Mutations in an antibody Fv designed against a CARD domain-containing protein

The target was a CARD domain-containing protein from Strepsirrhini, possibly represented here by a single domain.

Target sequence: MSNKILRKKRNLFIHSVGEGTINALLDDLLEDEVISQEEMYKVKYENSTVMDKARALIDFIIGKGPRASQKFIKHLCEEDPELASKLCLHLGKIGRSQIIFL

Starting Fv, with the heavy and light chains each numbered sequentially: VH: QVQLVQSGAEVKETGESLNISCKVSGNIPTGRRISWVRQMPGNGLEWMGRIYLDSSRTNYRPSFQGHVTISADKSTSTAYLQWRSLKASDTAMYYCARPPGSNNNPDSSSDTFAIWGQGTMVTVSS VL: EIVMTQSPLTLPVTPGAPASISCRSSQSLLFLEDVTYLDWYLQKPGQSPQLLIYLASNRASGVPDRFSGSGSGTDFTLKISRVEAEDVGVYYCMQSLMGIDFGQGTRLEIK

Predicted complex (target, then binder):
Amino acid sequence: MSNKILRKKRNLFIHSVGEGTINALLDDLLEDEVISQEEMYKVKYENSTVMDKARALIDFIIGKGPRASQKFIKHLCEEDPELASKLCLHLGKIGRSQIIFL
Amino acid sequence: QVQLVQSGAEVKETGESLNISCKVSGNIPTGRRISWVRQMPGNGLEWMGRIYLDSSRTNYRPSFQGHVTISADKSTSTAYLQWRSLKASDTAMYYCARPPGSNNNPDSSSDTFAIWGQGTMVTVSS
Amino acid sequence: EIVMTQSPLTLPVTPGAPASISCRSSQSLLFLEDVTYLDWYLQKPGQSPQLLIYLASNRASGVPDRFSGSGSGTDFTLKISRVEAEDVGVYYCMQSLMGIDFGQGTRLEIK
């Protein structure tokens, strides 16, 4: 399940993500209605450090379940391919790589 | 009901600048992503890029990056497609499109174009 | 990025007959064994494109049930069980897994 994938990747995401990627993910997840405007505001403005923003964001998504987590992973792969690769997450390129990392 | 209303047809010469618009009416708090799609005469559809109206963040198809500018005015809920210097090969129909609002296809992709503008025909003579 | 290939490019159909349009992607559009990022659009003569099918098999609001989408990984099919005159136009598949790419289109014509 995609939320289990995110639980395993949580700490590396928090310690590796930049604020630019967090802002891009917030745009995407708000558009998908995975998060509300209030949740976006909490992540962005109620957390002072990049790591605290990252923690708040990934914990919201994990708590919302597998579908929310799947959308998060897709957006992460699109917005920050280098970080996604570091987390062993890939969009469906030929073969195996992305699904295997589950 | 959300509608995308585009600016009118343009007849231009090579080298001129151009700004065409796409206004969102009946706006909802979500669903603010606007994409631009080109259709050259007798040809299919090409995605050019998108903008998030709230943040003005953009993503471009690489082949269009640097050739057009996508921008927005949040206060009027309007997206723009801009050329600094038009080429004859820019002659095309230009559509704006967006994903559904929250009450329409709720499980669709954020890049599912449920709502389309009427199109803006741009003709560039040399 | 992902090449989308449609066949046939032109499809003449007798009114009332079934129609089938194929779309192939250069790589799988299935993500995490769950969602398939493939949509279908119809552009009727002189009109803007309109959404028919999203995520491979879901009919958009207002689309008649004679339209159905199916497919796996890289091979997708749009079916019209009984073609009507109003179905004339160009049908496009589109992938949204990585960027956005349209197929070249299939022109459906009444013969």

All structures and binding effects below are model predictions, and experiments might show otherwise.

The first design had lysine in place of heavy Arg33 (CDR-H1) and tyrosine in place of light Leu32 (CDR-L1). The arginine had formed a salt bridge with target Asp28, and had packed against and hydrogen-bonded to target Glu31. The leucine had rested on target Gln70 and Ile73. Binding was predicted to be essentially unchanged, and the starting Fv remained the running best. Lysine kept only the packing on Glu31, while tyrosine lay against target Ile73 and Ile99. The preserved charge and hydrophobic contact may have been enough.

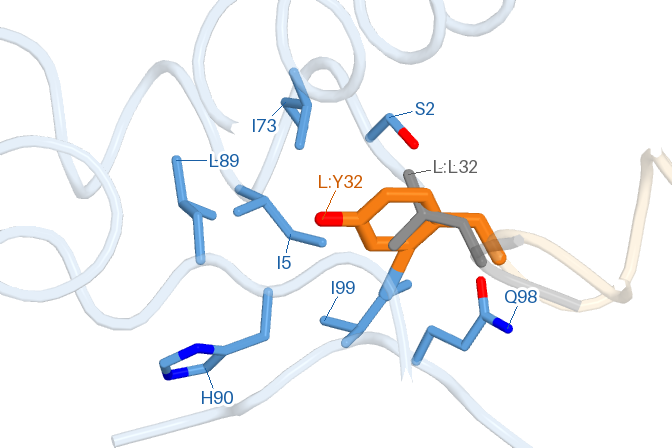
Tyrosine in place of light Leu32 near target Ile73 and Ile99, with the old side chain gray, the new one orange and target residues blue. These views use one predicted model apiece and draw its polar contacts as dashes; the text goes by what most predictions agree on, which may be fewer bonds.

Design 2 had serine in place of heavy Thr30, histidine in place of heavy Arg33, isoleucine in place of heavy Arg57 (CDR-H2) and methionine in place of light Leu97 (CDR-L3). Arg57 had contacted target Ala24 and formed salt bridges with Asp27, Asp28 and Glu79. Thr30 had grazed target Glu33, and Leu97 target Lys74, Glu78 and Leu91. The mutations likely made a far looser binder than the running best. The complex could not be modelled reliably, but removing both arginines from an acidic surface was a plausible cause.

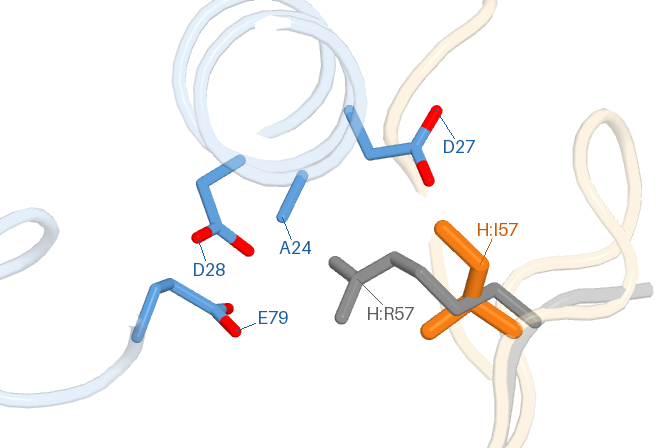
Isoleucine in place of heavy Arg57, overlaid on the earlier pose, with target Ala24, Asp27, Asp28 and Glu79.

Design 3 had glutamate in place of heavy Asn59 (CDR-H2), which had skimmed target Glu79, and aspartate in place of light Leu97. Predicted binding deteriorated sharply. Again no dependable pose emerged. Both new carboxylates would have been near target glutamates, so repulsion may have contributed.

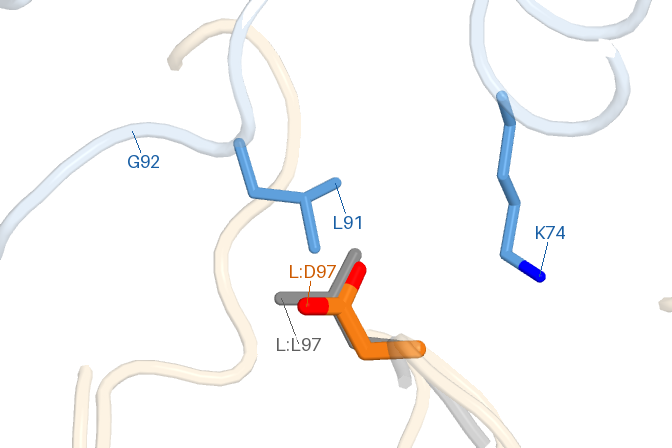
Aspartate in place of light Leu97, with target Lys74, Leu91 and Gly92.

Design 4 had methionine in place of light Leu32, the neighbour of target Gln70 and Ile73, and isoleucine in place of light Met98 (CDR-L3), which had packed against target Leu91. The pair was predicted to strengthen binding, and this design became the running best. Methionine kept the leucine's contacts and also reached target Ser2, isoleucine stayed on Leu91, and light Asp34 gained a hydrogen bond to Gln70. A closer hydrophobic fit was a likely reason, although neither mutation was tested alone.

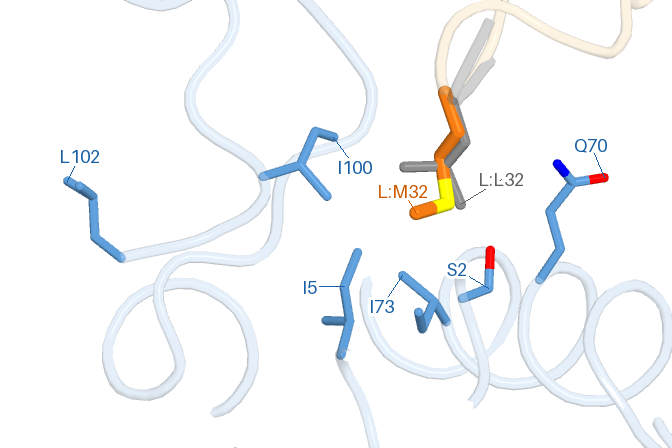
Methionine in place of light Leu32, with target Ser2, Ile5, Gln70 and Ile73.

Design 5 had phenylalanine in place of heavy Tyr52 (CDR-H2) and tyrosine in place of heavy Ser108 (CDR-H3). Tyr52 had packed against target Asp27 and hydrogen-bonded to Asp28, while Ser108 had only brushed target Lys71. The result was likely a looser binder than the running best. Phenylalanine lay against both aspartates without the hydrogen bond, and Tyr108 made only glancing contacts. In this setting the lost hydroxyl may have outweighed a new salt bridge from heavy Asp107 to target Arg67.

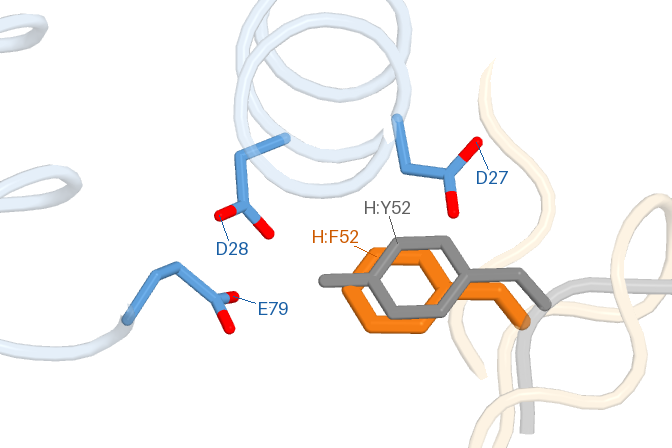
Phenylalanine in place of heavy Tyr52, with target Asp27, Asp28 and Glu79.

Design 6 had asparagine in place of heavy Ser102 and glycine in place of heavy Thr112, both in CDR-H3, with tyrosine in place of light Met32 and valine in place of light Ile98. The Ser102 backbone had hydrogen-bonded to target Glu33, Thr112 had no lasting contact, and the light residues had made the packing contacts of design 4. Modelled binding deteriorated. Tyr32 reached target Ile5 instead of Ser2 and Val98 stayed on Leu91, but the pose shifted. Heavy Ser110 lost its hydrogen bond to target Asp32 and heavy Asp111 moved near that same acid, which may explain the decline.

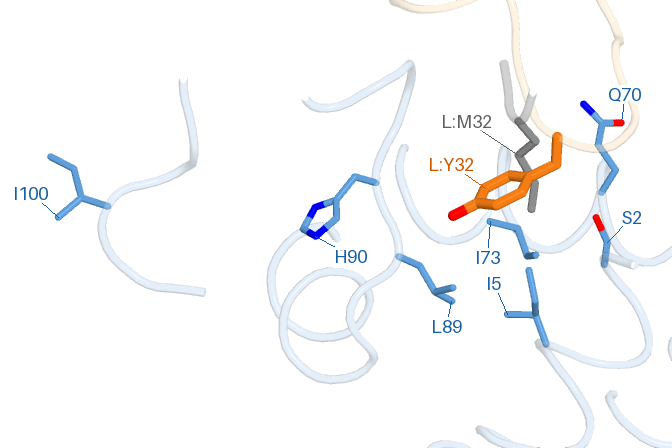
Tyrosine in place of light Met32, with target Ser2, Ile5, Gln70 and Ile73.

Design 7 had proline in place of heavy Arg57, glutamate in place of heavy Asp111, phenylalanine in place of light Leu30 and proline in place of light Val35. Arg57 had engaged the target's acidic cluster, and Asp111 had sat near target Glu78. The two CDR-L1 residues had lightly touched target Gln98, and Arg67 and Gln70, respectively. These mutations were predicted to weaken binding greatly. Pro57 made no stable contact, and Glu111 paired with target Lys74 but remained near Glu78. New salt bridges elsewhere did not compensate, perhaps because the prolines constrained their loops unfavourably.

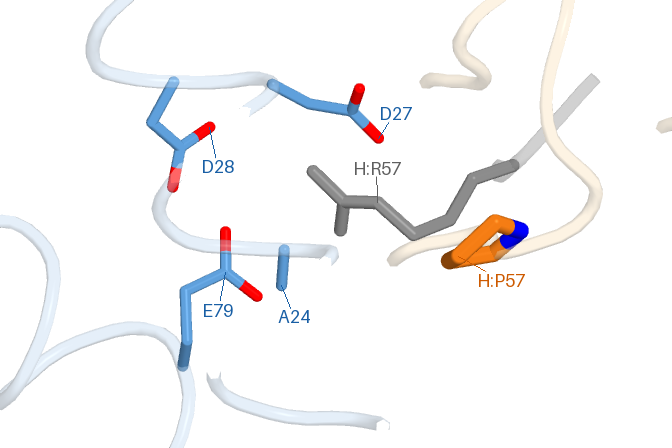
Proline in place of heavy Arg57, with target Ala24, Asp27, Asp28 and Glu79.

Design 8 had aspartate in place of light Leu97, which had grazed target Lys74, Glu78 and Leu91, and tryptophan in place of light Ile98, which had rested on Leu91. The binder was expected to be looser than the running best. In a shifted pose, aspartate formed salt bridges with target Lys93 and Arg96, and tryptophan packed against target Cys77, His90 and Arg96. Neither position 98 nor light Phe31 still packed on Leu91, suggesting that the new contacts had displaced more useful ones.

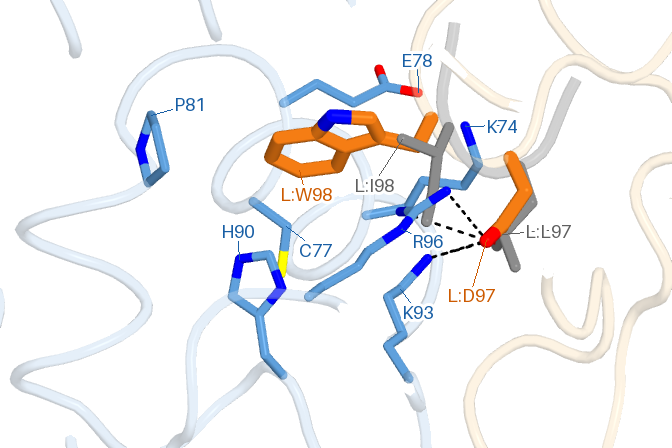
Tryptophan in place of light Ile98 and aspartate in place of light Leu97, with target Cys77, His90, Lys93 and Arg96.

Design 9 had lysine in place of heavy Tyr52, asparagine in place of heavy Arg57, asparagine in place of heavy Ser109 and leucine in place of light Asp34. The first two had bound the acidic cluster, Ser109 had skimmed target Asp32, and Asp34 had hydrogen-bonded to target Gln70. Computed binding deteriorated. Lys52 took over the salt bridges to target Asp28 and Glu79, both asparagines made only faint contact, and Leu34 packed against target Pro66. Charge pairing apparently did not make up for losing the aromatic ring and hydrogen bonds to target Asp27, Glu33 and Gln70, although light Tyr37 picked up the last.

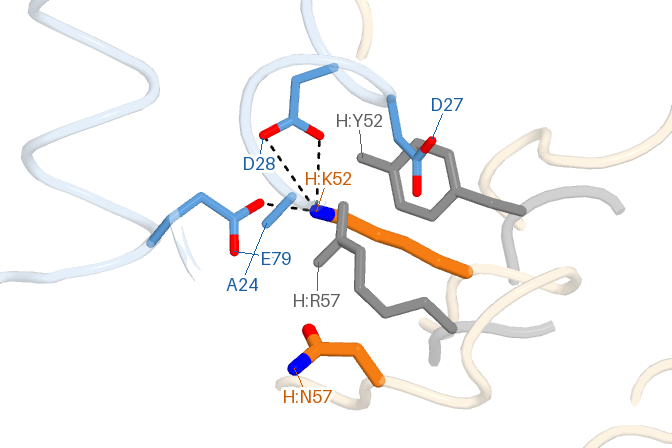
Lysine in place of heavy Tyr52 and asparagine in place of heavy Arg57, with target Asp27, Asp28 and Glu79.

Design 10 had histidine in place of heavy Arg32, isoleucine in place of heavy Arg33, isoleucine in place of heavy Pro99 (CDR-H3) and lysine in place of light Leu97. All three heavy residues had contacted target Glu31, whereas Leu97 had been peripheral. The prediction was for much weaker binding. The pose shifted, and of the three only Ile33 still touched Glu31. Lys97 packed against target Leu91 and hydrogen-bonded to its backbone. Stripping positive charge and hydrogen bonds from around Glu31 probably cost more than this gained.

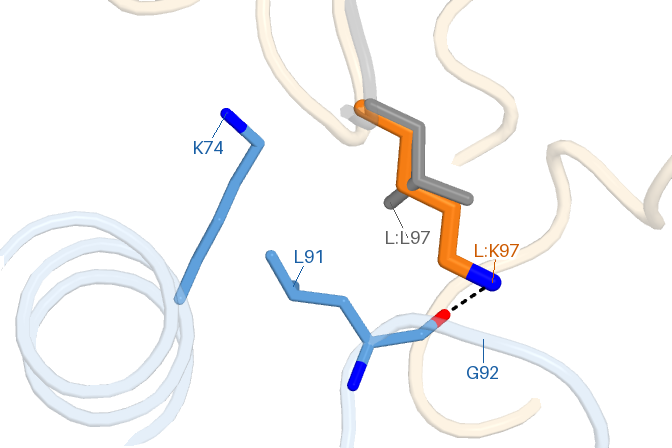
Lysine in place of light Leu97, with target Lys74, Leu91 and Gly92.

Design 11 had valine in place of heavy Gly31 (CDR-H1), which had brushed target Glu31, and lysine in place of heavy Pro99, which had packed against it. This likely made a tighter binder, and it became the running best. Lysine kept the packing and added a salt bridge to target Glu33, while valine had no persistent contact. Positive charge among these acids was a plausible benefit, though the valine's share was unresolved. The gain came despite the loss of the heavy Arg33 salt bridge to target Asp28 and the heavy Ser102 bond to Glu33.

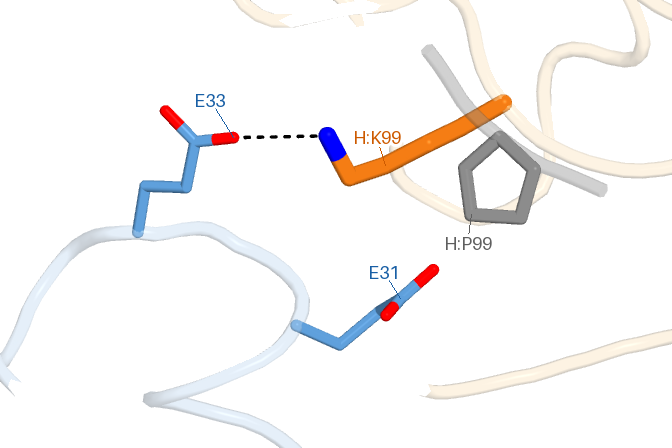
Lysine in place of heavy Pro99, with target Glu31 and Glu33.

Design 12 had tyrosine in place of heavy Arg32, which by then packed against target Leu30, and tyrosine in place of heavy Ser108, at the edge of target Lys71. Predicted binding remained comparable, and the running best was kept. Neither ring made more than slight contact. Heavy Arg33 regained its salt bridge to target Asp28 and heavy Lys99 hydrogen-bonded to the target Glu31 backbone, possibly offsetting the lost packing.

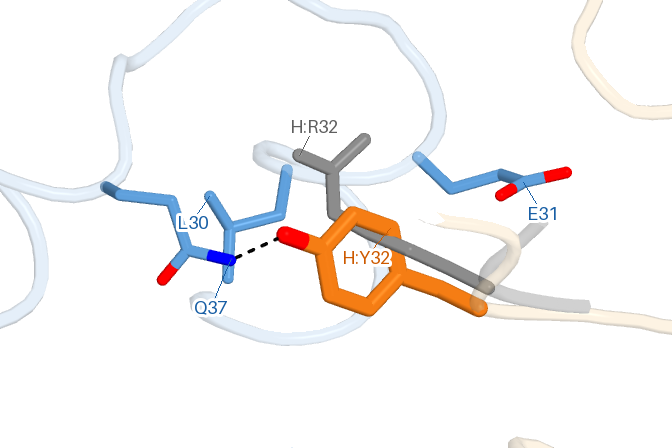
Tyrosine in place of heavy Arg32, with target Leu30, Glu31 and Gln37.

Design 13 had histidine in place of heavy Tyr52, leucine in place of heavy Lys99, glutamate in place of heavy Pro106 (CDR-H3) and phenylalanine in place of light Tyr37 (CDR-L1). These had contacted, in order, target Asp27 and Asp28, Glu31 and Glu33, Lys71, and Lys74. The set was predicted to weaken binding substantially. His52 kept the bond to Asp28 but not the packing on Asp27, and Leu99 merely grazed target Asp32. The Glu106 backbone bonded to target Arg67, and Phe37 stayed on Lys74. Poorer coverage of the acidic surface was the likeliest explanation.

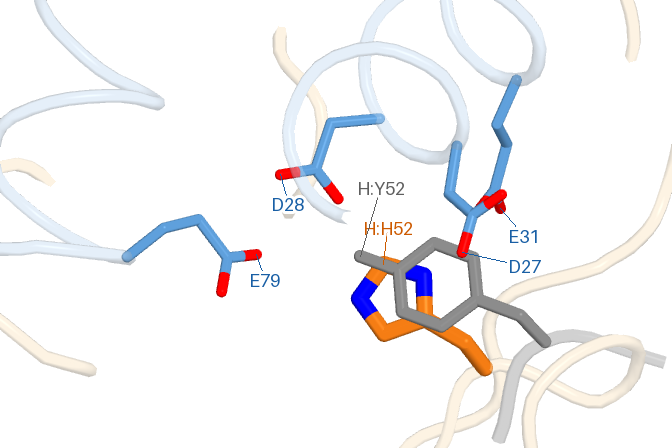
Histidine in place of heavy Tyr52, with target Asp27, Asp28, Glu31 and Glu79.

Design 14 had proline in place of heavy Gly101 (CDR-H3), which had no regular target contact, and tyrosine in place of heavy Ser108, which had skimmed target Lys71. The binder was likely neither tighter nor looser, so the running best stood. Both positions stayed at the margin of the interface, which probably explained their tolerance.

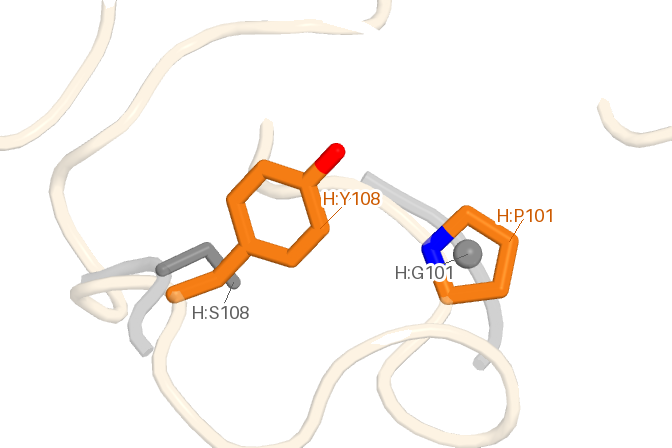
Tyrosine in place of heavy Ser108 and proline in place of heavy Gly101, with no target residue near enough to draw.

Design 15 had, in the heavy chain, phenylalanine in place of Tyr52, asparagine in place of Arg57, arginine in place of Pro106 and tyrosine in place of Ser108. The first two had bound the acidic cluster, the Pro106 backbone had bonded to target Lys71, and Ser108 had brushed it. Modelled binding improved, giving a new running best. Phe52 packed against target Asp27, Asp28 and Glu31, while the other new residues made little or no contact. Heavy Arg50 and Arg33 formed salt bridges with target Glu79 and Asp28, plausibly standing in for Arg57. Heavy Lys99 traded its salt bridge for a bond to the Glu31 backbone, and heavy Asp111 no longer crowded target Glu78. Phe52 and Asn57 had each appeared in designs predicted to bind less well, so their value seemed to depend on context.

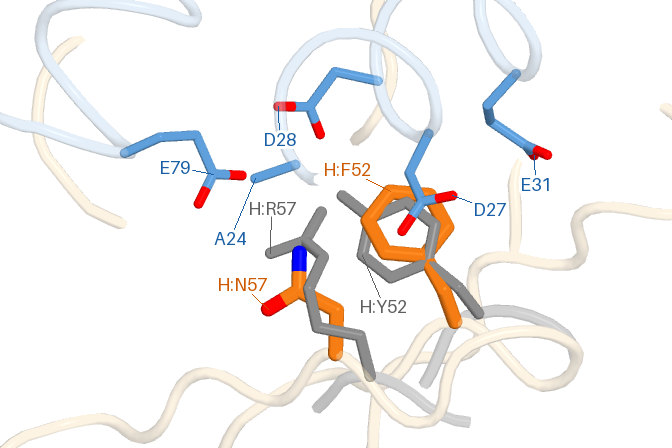
Asparagine in place of heavy Arg57 and phenylalanine in place of heavy Tyr52, with target Asp27, Asp28, Glu31 and Glu79.

Design 16 had asparagine in place of heavy Ser102, then only lightly touching target Glu33, and alanine in place of light Leu97, beside target Lys74, Glu78 and Leu91. The mutations were predicted to weaken binding and were not kept. Asparagine added no contact, alanine fell short of Leu91, and light Phe31 also lost its packing there. Leu97 may therefore have supported this hydrophobic patch despite its slight direct contact.

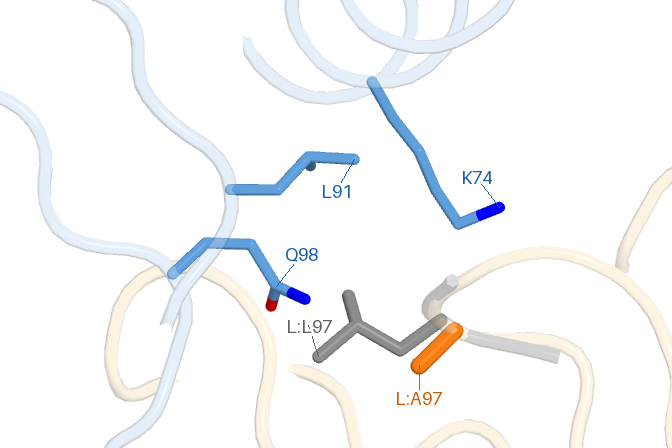
Alanine in place of light Leu97, with target Lys74, Leu91 and Gln98.

Design 15 was the best overall, with a confidently modelled interface and far better predicted binding than the starting Fv. It carried light Met32 and Ile98, and heavy Val31, Phe52, Asn57, Lys99, Arg106 and Tyr108.

Final sequence: VH: QVQLVQSGAEVKETGESLNISCKVSGNIPTVRRISWVRQMPGNGLEWMGRIFLDSSNTNYRPSFQGHVTISADKSTSTAYLQWRSLKASDTAMYYCARKPGSNNNRDYSSDTFAIWGQGTMVTVSS VL: EIVMTQSPLTLPVTPGAPASISCRSSQSLLFMEDVTYLDWYLQKPGQSPQLLIYLASNRASGVPDRFSGSGSGTDFTLKISRVEAEDVGVYYCMQSLIGIDFGQGTRLEIK

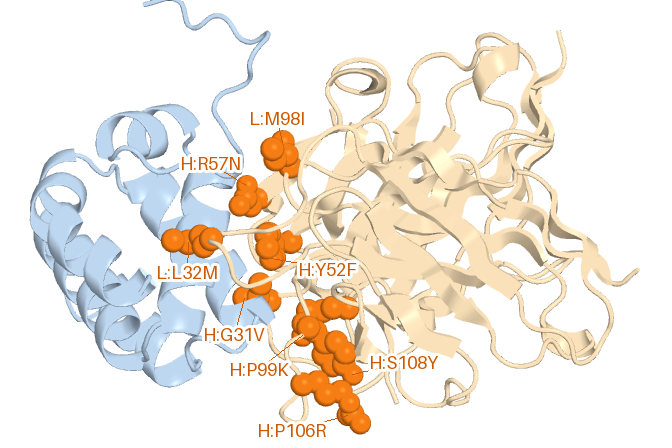
The final complex, with the target pale blue, the binder pale orange and side chains that differ from the start as orange spheres.

The predictions favoured a heavy chain that met target Asp27, Asp28, Glu31 and Glu79 with positive side chains, finally Arg33, Arg50, Arg98 and Lys99, together with phenylalanine or tyrosine at position 52. Arg57 was replaceable in one setting where neighbouring arginines took over. Heavy Asp107 complemented target Arg67 and Lys71. In the light chain, the predictions favoured hydrophobic Phe31, Met32 and Ile98 across target Gln70, Ile73, Lys74 and Leu91, with Asp34 and Tyr37 supplying hydrogen bonds. They disfavoured designs that removed the positive charge at heavy 33, put isoleucine or leucine at heavy 99, added acids near target Glu78 and Glu79, or replaced light Leu97. Because mutations were always made in groups, these preferences remained inferences about individual positions.